Side-chain changes in a minibinder against the MPN domain of lmo1549

The starting design was a 92-residue minibinder that laid two helices and their connecting loop against the MPN domain of the UPF0758 protein lmo1549 from Listeria monocytogenes serovar 1/2a. All structures were modelled, and every effect on binding is a prediction rather than a measurement.

Target sequence: VVRCPEDAVKLVMPELAFLFQEHFHCLFLNTKNQVIYRQTIFVGGLNASIVHPREVFRLALRKSAASIMCFHNHPSGDPTPSSEDLLVTKRLAEAGNIVGITLLDHIIIGKNKYISLKEKGYF

Starting binder sequence: DNYYYGNYEPGVYALILAEALELLRQLRPLHREFNRLFDGQESVDDAIPDDDLTPEEREHRRMRRRLLELLDQIMDLYYMMEEHEEYMRRNQ

Folding the sequences together gives this model.
């Protein structure tokens, strides 16, 4: 059960922290905040024209998810969000609110550290 | 949603918004009921014929397919509204 950013980070940090390319990774959760599915959606630098909210939420519906949580790593080790990271996040959050599948957080993974965009008030 | 050459009059925007709101009125209650009935349950493989499903599995498939249809329609309208808003920002 994912109750806070730290819970989610423990699940994904071992797999994402040391990758040499950016990976955009999603957790799909039921109404009880249990992770029911996870998948890397895209490999490469985040860009609003490449990450398609429609496809993310189609997958969520196919898995009968109530909410999603997304992650990406910065191979540099610095989890500071870029402007594209923030734009992707805003678009996913807006689409999620429209379709009723909430984006709970977007967490940027660096080397042994992370930034929760939700905690920082970006969305 | 790519290179759509729609009419950018303010009245057109209002029509797109009204349709999106109508689709949301259909989507939101259906999605709540879907989650109540099937929370986290994966639907059966689409390759399996309806005749081979239980009534519950058929209802799950029916609701999921309707939700996907509404999702696609709403997202099309959302991107049209976004494009219209961008046009208006550029042409102030």
């Amino acid at each position: 059960v994912v109750r806070c950013p730290e819970d989610a980070v423990k699940l994904v940090m071992p797999e994402l922290a040391f990758l040499f390319q950016e990976h955009f990774h999603c957790l799909f959760l039921n109404t009880k905040n249990q992770v029911i599915y996870r998948q890397t959606i895209f490999v490469g630098g985040l860009n609003a024209s490449i990450v398609h909210p429609r496809e993310v939420f189609r997958l969520a519906l196919r898995k009968s998810a109530a909410s999603i949580m997304c992650f990406h790593n910065h191979p540099s080790g610095d989890p500071t969000p870029s402007s594209e990271d923030l734009l992707v996040t805003k678009r996913l959050a807006e689409a999620g609110n429209i379709v009723g599948i909430t984006l709970l957080d977007h967490i940027i993974i660096g080397k042994n550290k992370y930034i929760s965009l939700k905690e920082k008030g970006y969305f | 949603d790519n290179y759509y050459y729609g009419n950018y009059e303010p009245g057109v925007y209002a029509l797109i918004l009204a349709e999106a709101l109508e689709l949301l009125r259909q989507l939101r209650p259906l999605h709540r009921e879907f989650n109540r009935l099937f929370d986290g349950q994966e639907s059966v493989d689409d390759a399996i014929p309806d005749d081979d499903l239980t009534p519950e599995e058929r209802e799950h498939r029916r609701m999921r397919r309707r939700l996907l249809e509404l999702l696609d329609q709403i997202m099309d309208l959302y991107y049209m509204m976004e494009e219209h808003e961008e046009y208006m920002r550029r042409n102030q």

The binder's helices covered a hydrophobic surface that included target F57, L61, I98 and V99, while binder D72 and D76 formed salt bridges with target R58 and R54, respectively. The connecting loop ran past target T31, K63 and S64. Each variant was compared with the best design so far, the incumbent.

Round 1 made the change F38D in the first helix, where the phenylalanine had grazed target S64. In short, much worse binding was predicted. The variant could not be placed reliably on the target. So slight a contact hardly explained this, although the ring may have supported the binder's own fold.

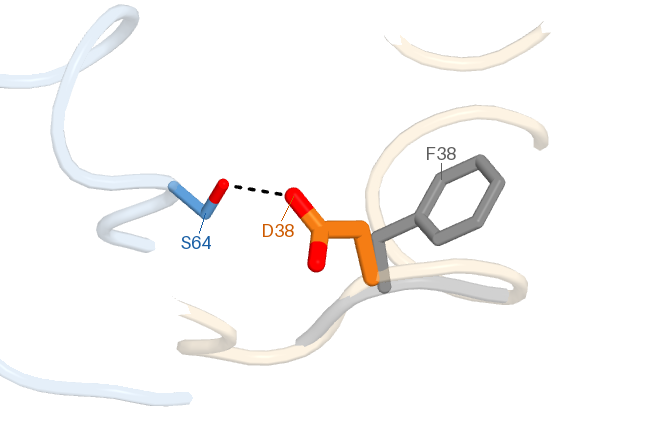
F38D near target S64, with the old side chain in gray, the new one in orange and the target in blue. Dashes in these pictures mark polar contacts in a single prediction; the text follows the consensus of the predictions, so the two can differ.

Round 2 combined D39N and E42Y in the loop. D39 had touched target N30, hydrogen-bonded to T31 and paired with K32, while binder E42 had paired with target K63. This binder was expected to bind far less avidly than the incumbent. No dependable complex emerged, perhaps because two charges facing lysines were removed together.

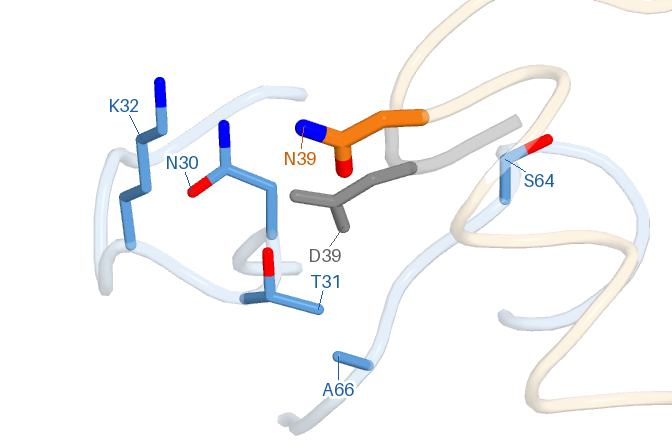
D39N with target N30, T31, K32, S64 and A66.

Round 3 introduced L67M in the second helix, where the leucine had rested against target L61. Put simply, the binder was predicted to stick far less tightly. Its position became uncertain, suggesting that flexible methionine could not reproduce the fit of branched leucine.

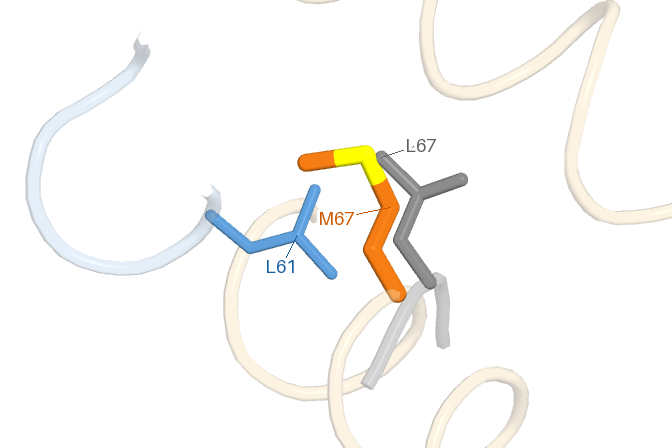
L67M beside target L61.

Round 4 tested P55D, at a second-helix position without persistent target contact. The computed hold was neither tighter nor looser. Aspartate also made no lasting contact, which probably explained the indifference, and proline was retained.

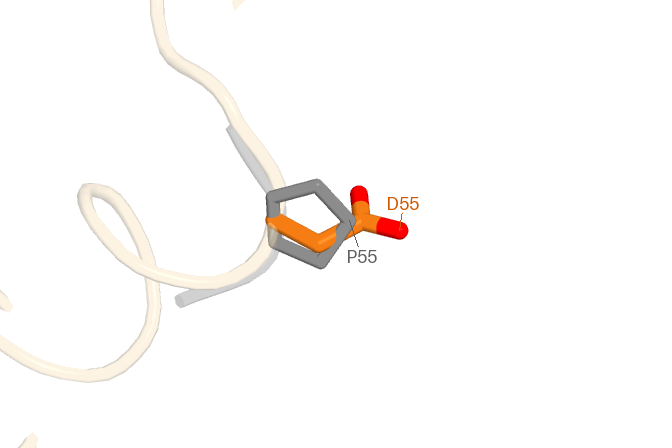
P55D, with no target residue close enough to be drawn.

Round 5 made L71N, replacing a second-helix leucine nestled among target F57, R58, L61 and V99. This variant was predicted to bind much worse. It had no reliable placement, plausibly because a polar amide is costly to bury against a largely nonpolar patch.

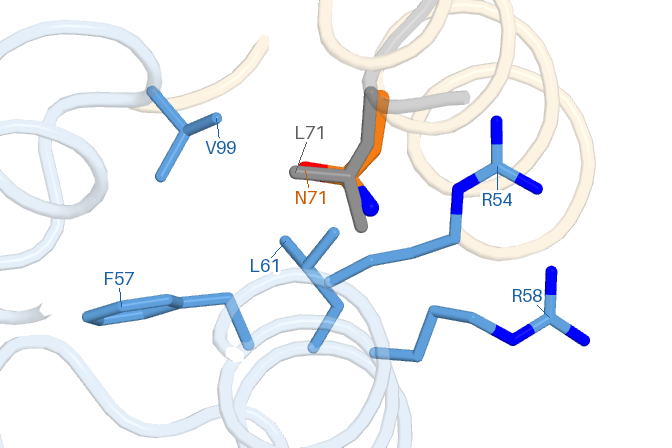
L71N among target R54, F57, R58, L61 and V99.

Round 6 introduced G40D at a loop glycine that shared a backbone hydrogen bond with target S64. According to the model, the change greatly diminished binding. The complex was poorly defined; the loop may have needed glycine's small size or conformational freedom.

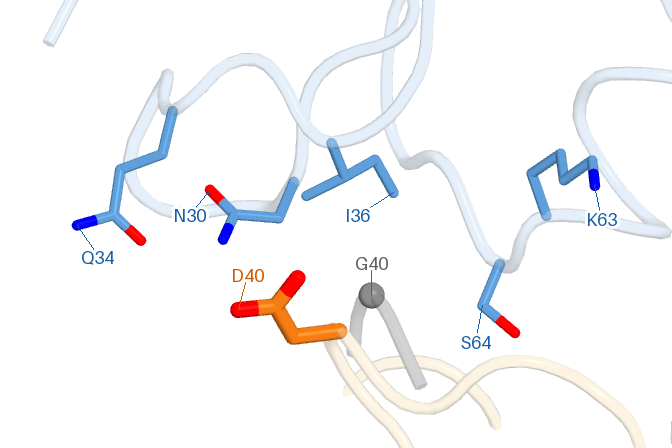
G40D with target N30, Q34, I36, K63 and S64.

Round 7 tested E82Q in the second helix, where the glutamate had lain near the like charge of target E94. The prediction, in brief, was essentially no change. Glutamine only brushed target R91, and the repulsion it removed had presumably cost little. The starting design remained the incumbent.

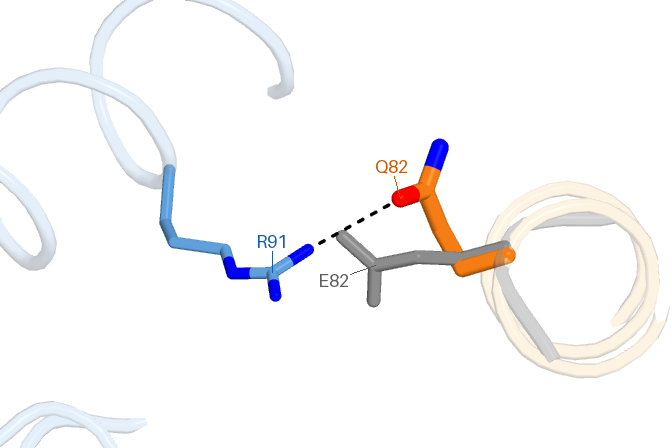
E82Q near target R91.

Round 8 made N35M in the first helix, where asparagine had only skimmed target T31, A65 and A66. This binder was expected to bind far more avidly than the incumbent. Methionine settled against target S64, A65 and A66, its longer nonpolar chain probably filling space over these small residues. Several contacts shifted elsewhere, and N35M was carried forward.

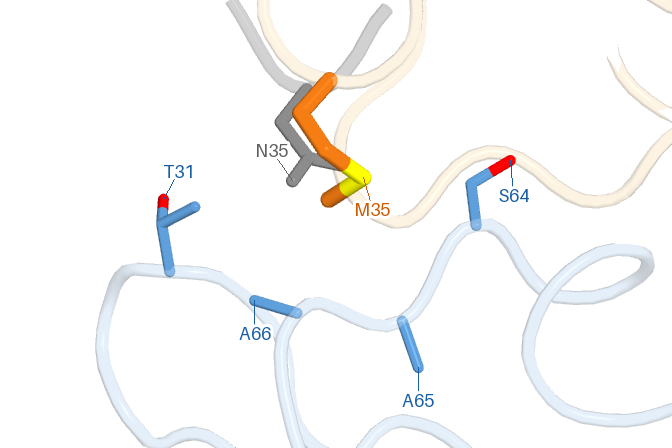
N35M with target T31, S64, A65 and A66.

Round 9 paired M35Q with Q41I. M35 had covered target S64 to A66, and the backbone of loop residue Q41 had hydrogen-bonded to target S64. In plain terms, the modelled binder stuck less tightly. I41 kept the backbone bond, while Q35 lay against target T31 and A66. Loss of methionine's nonpolar cover was a plausible cause, though the changes were not separated.

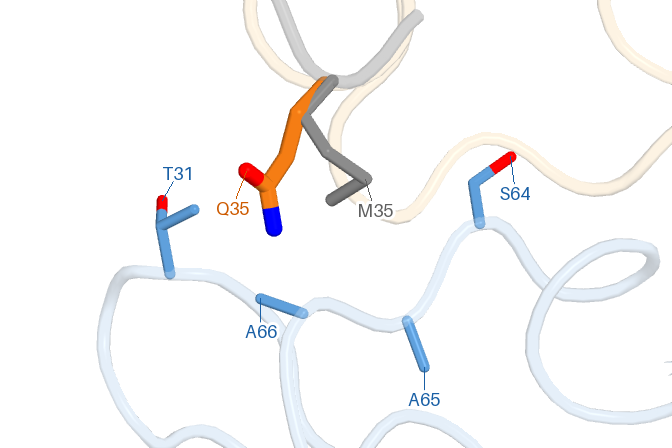
M35Q with target T31, S64, A65 and A66.

Round 10 tested Q41Y alone, at the residue whose backbone bonded to target S64. The predicted grip stayed about the same. That bond persisted, presumably because it needed no particular side chain. Binder E42 lost its salt bridge to target K63 while binder L71 gained contacts, and the incumbent stood.

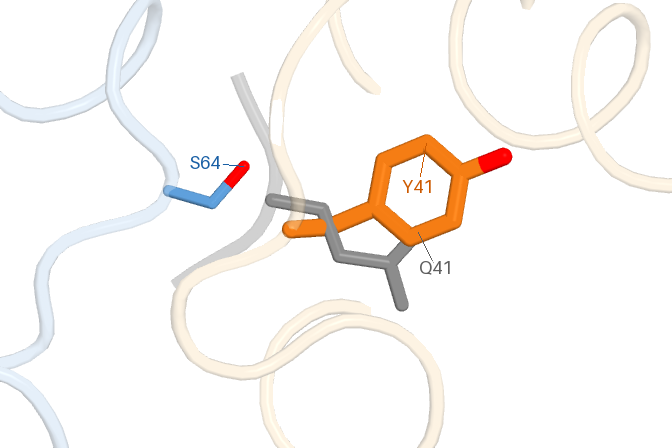
Q41Y beside target S64.

Round 11 combined D39N and S43Y in the loop. D39 had touched target N30 and hydrogen-bonded to T31, while binder S43 had shared a backbone hydrogen bond with target R62. The variant was computed to bind much worse. N39 kept the bonds to T31 but lost contact with N30, and Y43 leaned on R62 without the backbone bond. Both variants containing D39N had fared badly, casting suspicion on that change without isolating it.

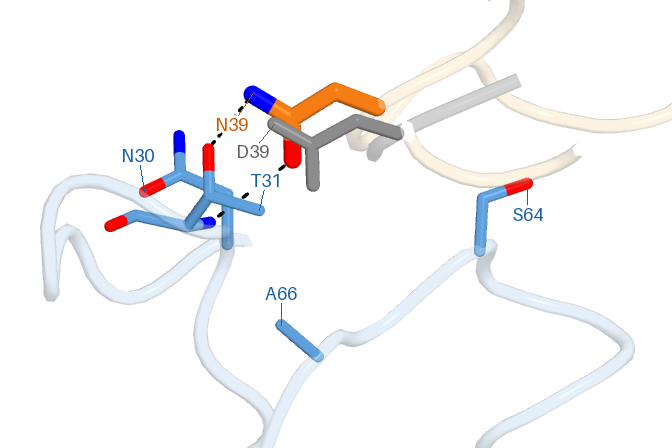
D39N with target N30, T31, S64 and A66.

Round 12 introduced L27F in the first helix, where leucine had contacted target V99. The model indicated that this likely enhanced binding. Phenylalanine met the same valine and may have filled the hydrophobic space more completely, although other contacts also shifted. L27F joined N35M in the incumbent.

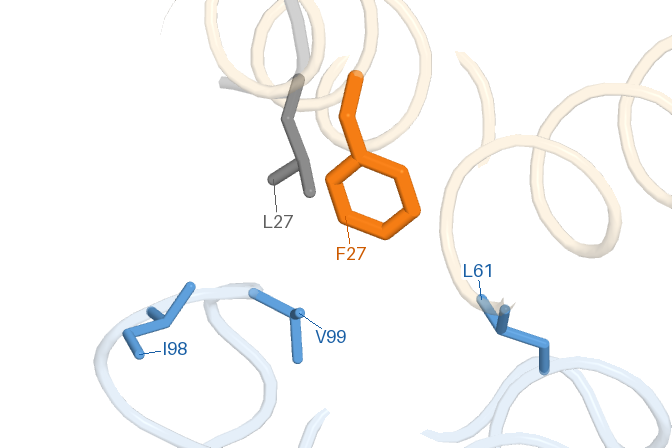
L27F with target L61, I98 and V99.

Round 13 repeated Q41Y on this incumbent, where Q41 still bonded to target S64 through its backbone. In short, no appreciable change was predicted, and glutamine stayed. The bond survived, and the salt bridge from binder E42 to target K63 was again lost, suggesting that this pair was dispensable here.

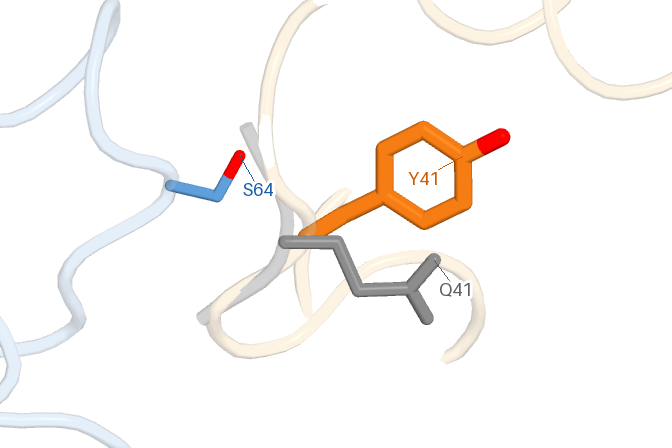
Q41Y next to target S64.

Round 14 tried Q41T at the same backbone contact with target S64. The binder was expected to bind about as avidly as the incumbent, which was retained. Threonine preserved the bond, so the loop apparently tolerated a short, branched side chain here.

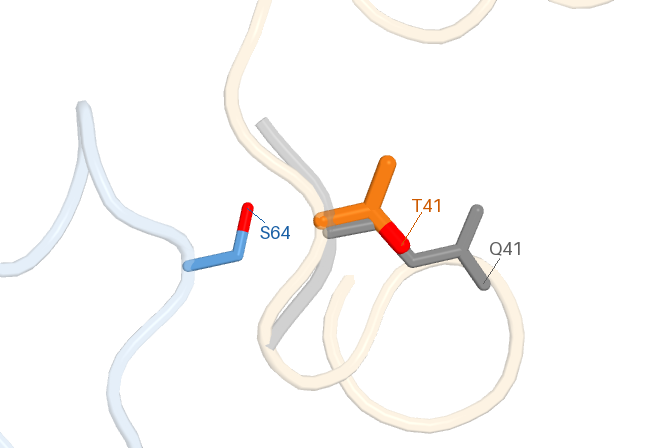
Q41T beside target S64.

Round 15 made Q41E, adding a charge to the residue bonded to target S64. Put simply, the binder was predicted to stick much as before. The bond remained, again implying that the main chain did the work, and the change was not kept.

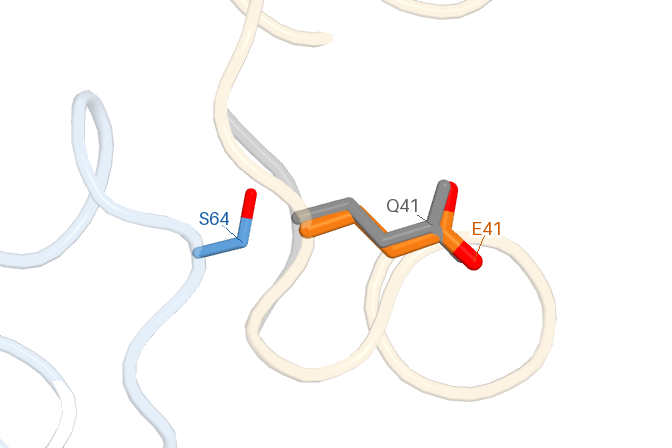
Q41E beside target S64.

Round 16 tested N2Y near the binder's amino terminus, which had no sustained contact with the target. The modelled hold neither tightened nor loosened. Tyrosine found no steady partner either, probably lying outside the interface, and the incumbent stood.

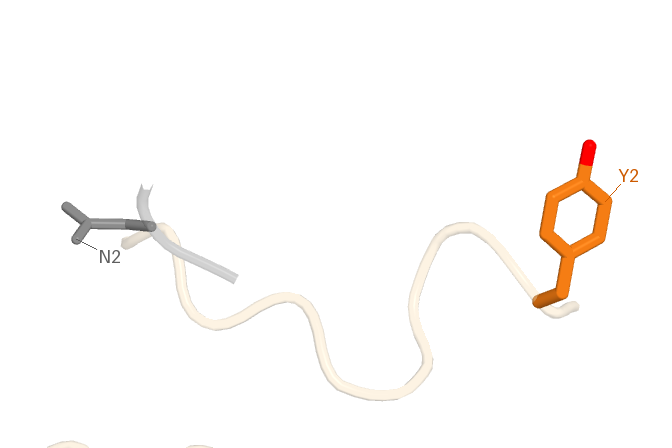
N2Y, with the old binder laid onto the new pose and no target residue near enough to be drawn.

Round 17 combined A20F in the first helix with R64L in the second. A20 had made no regular target contact, and R64 had sat near the like charge of target R62. This variant was predicted to bind better. F20 reached target I98, and L64 lay against target L61 and R62. Added hydrophobic contact and relief of repulsion may both have helped, but neither change was tested alone. Both were kept.

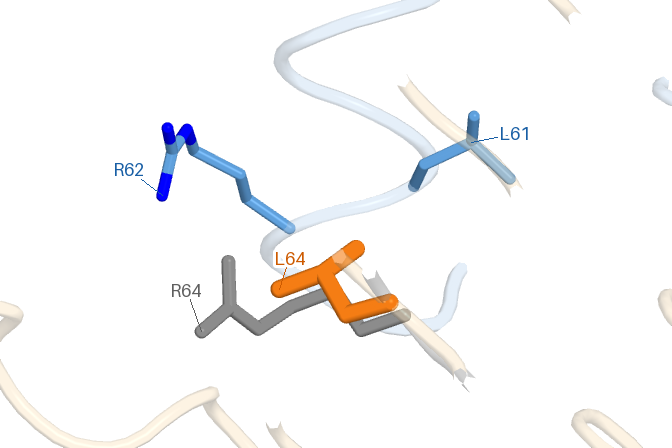
R64L with target L61 and R62.

The best design overall carried A20F, L27F, N35M and R64L. It had a confidently modelled interface and was predicted to bind far better than the start.

Final binder sequence: DNYYYGNYEPGVYALILAEFLELLRQFRPLHREFMRLFDGQESVDDAIPDDDLTPEEREHRRMLRRLLELLDQIMDLYYMMEEHEEYMRRNQ

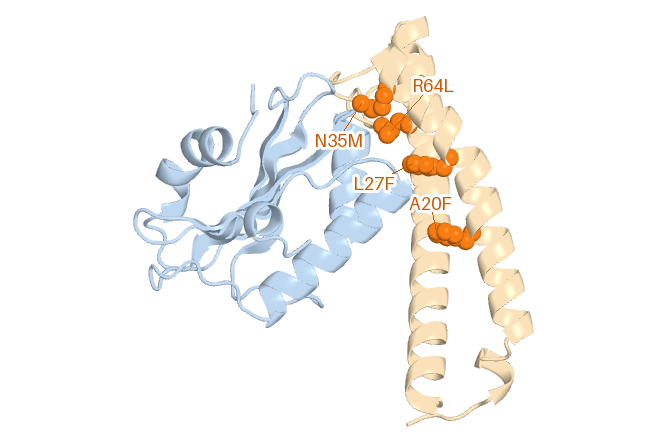
The whole final complex, with the target in pale blue, the binder in pale orange and side chains differing from the start as orange spheres.

Against this target, the predictions favored broad nonpolar coverage: methionine at binder position 35 over target S64 to A66, phenylalanine at binder position 27 against target L61 and V99, and leucines at binder positions 67 and 71 around target L61. Binder F20 and L64 were favored as a pair. Binder D72 and D76 complemented the target's arginines, although their contribution was never tested.

In the binder's loop, the predictions favored keeping G40 and, less certainly, D39 and S43, which hydrogen-bonded to the target. Binder position 41 acted through its backbone and accepted varied side chains, while the changes at 2, 55 and 82 mattered little. The predictions argued against polar amides at binder positions 35 and 71, aspartate at 38 or 40, and even the seemingly conservative methionine at 67.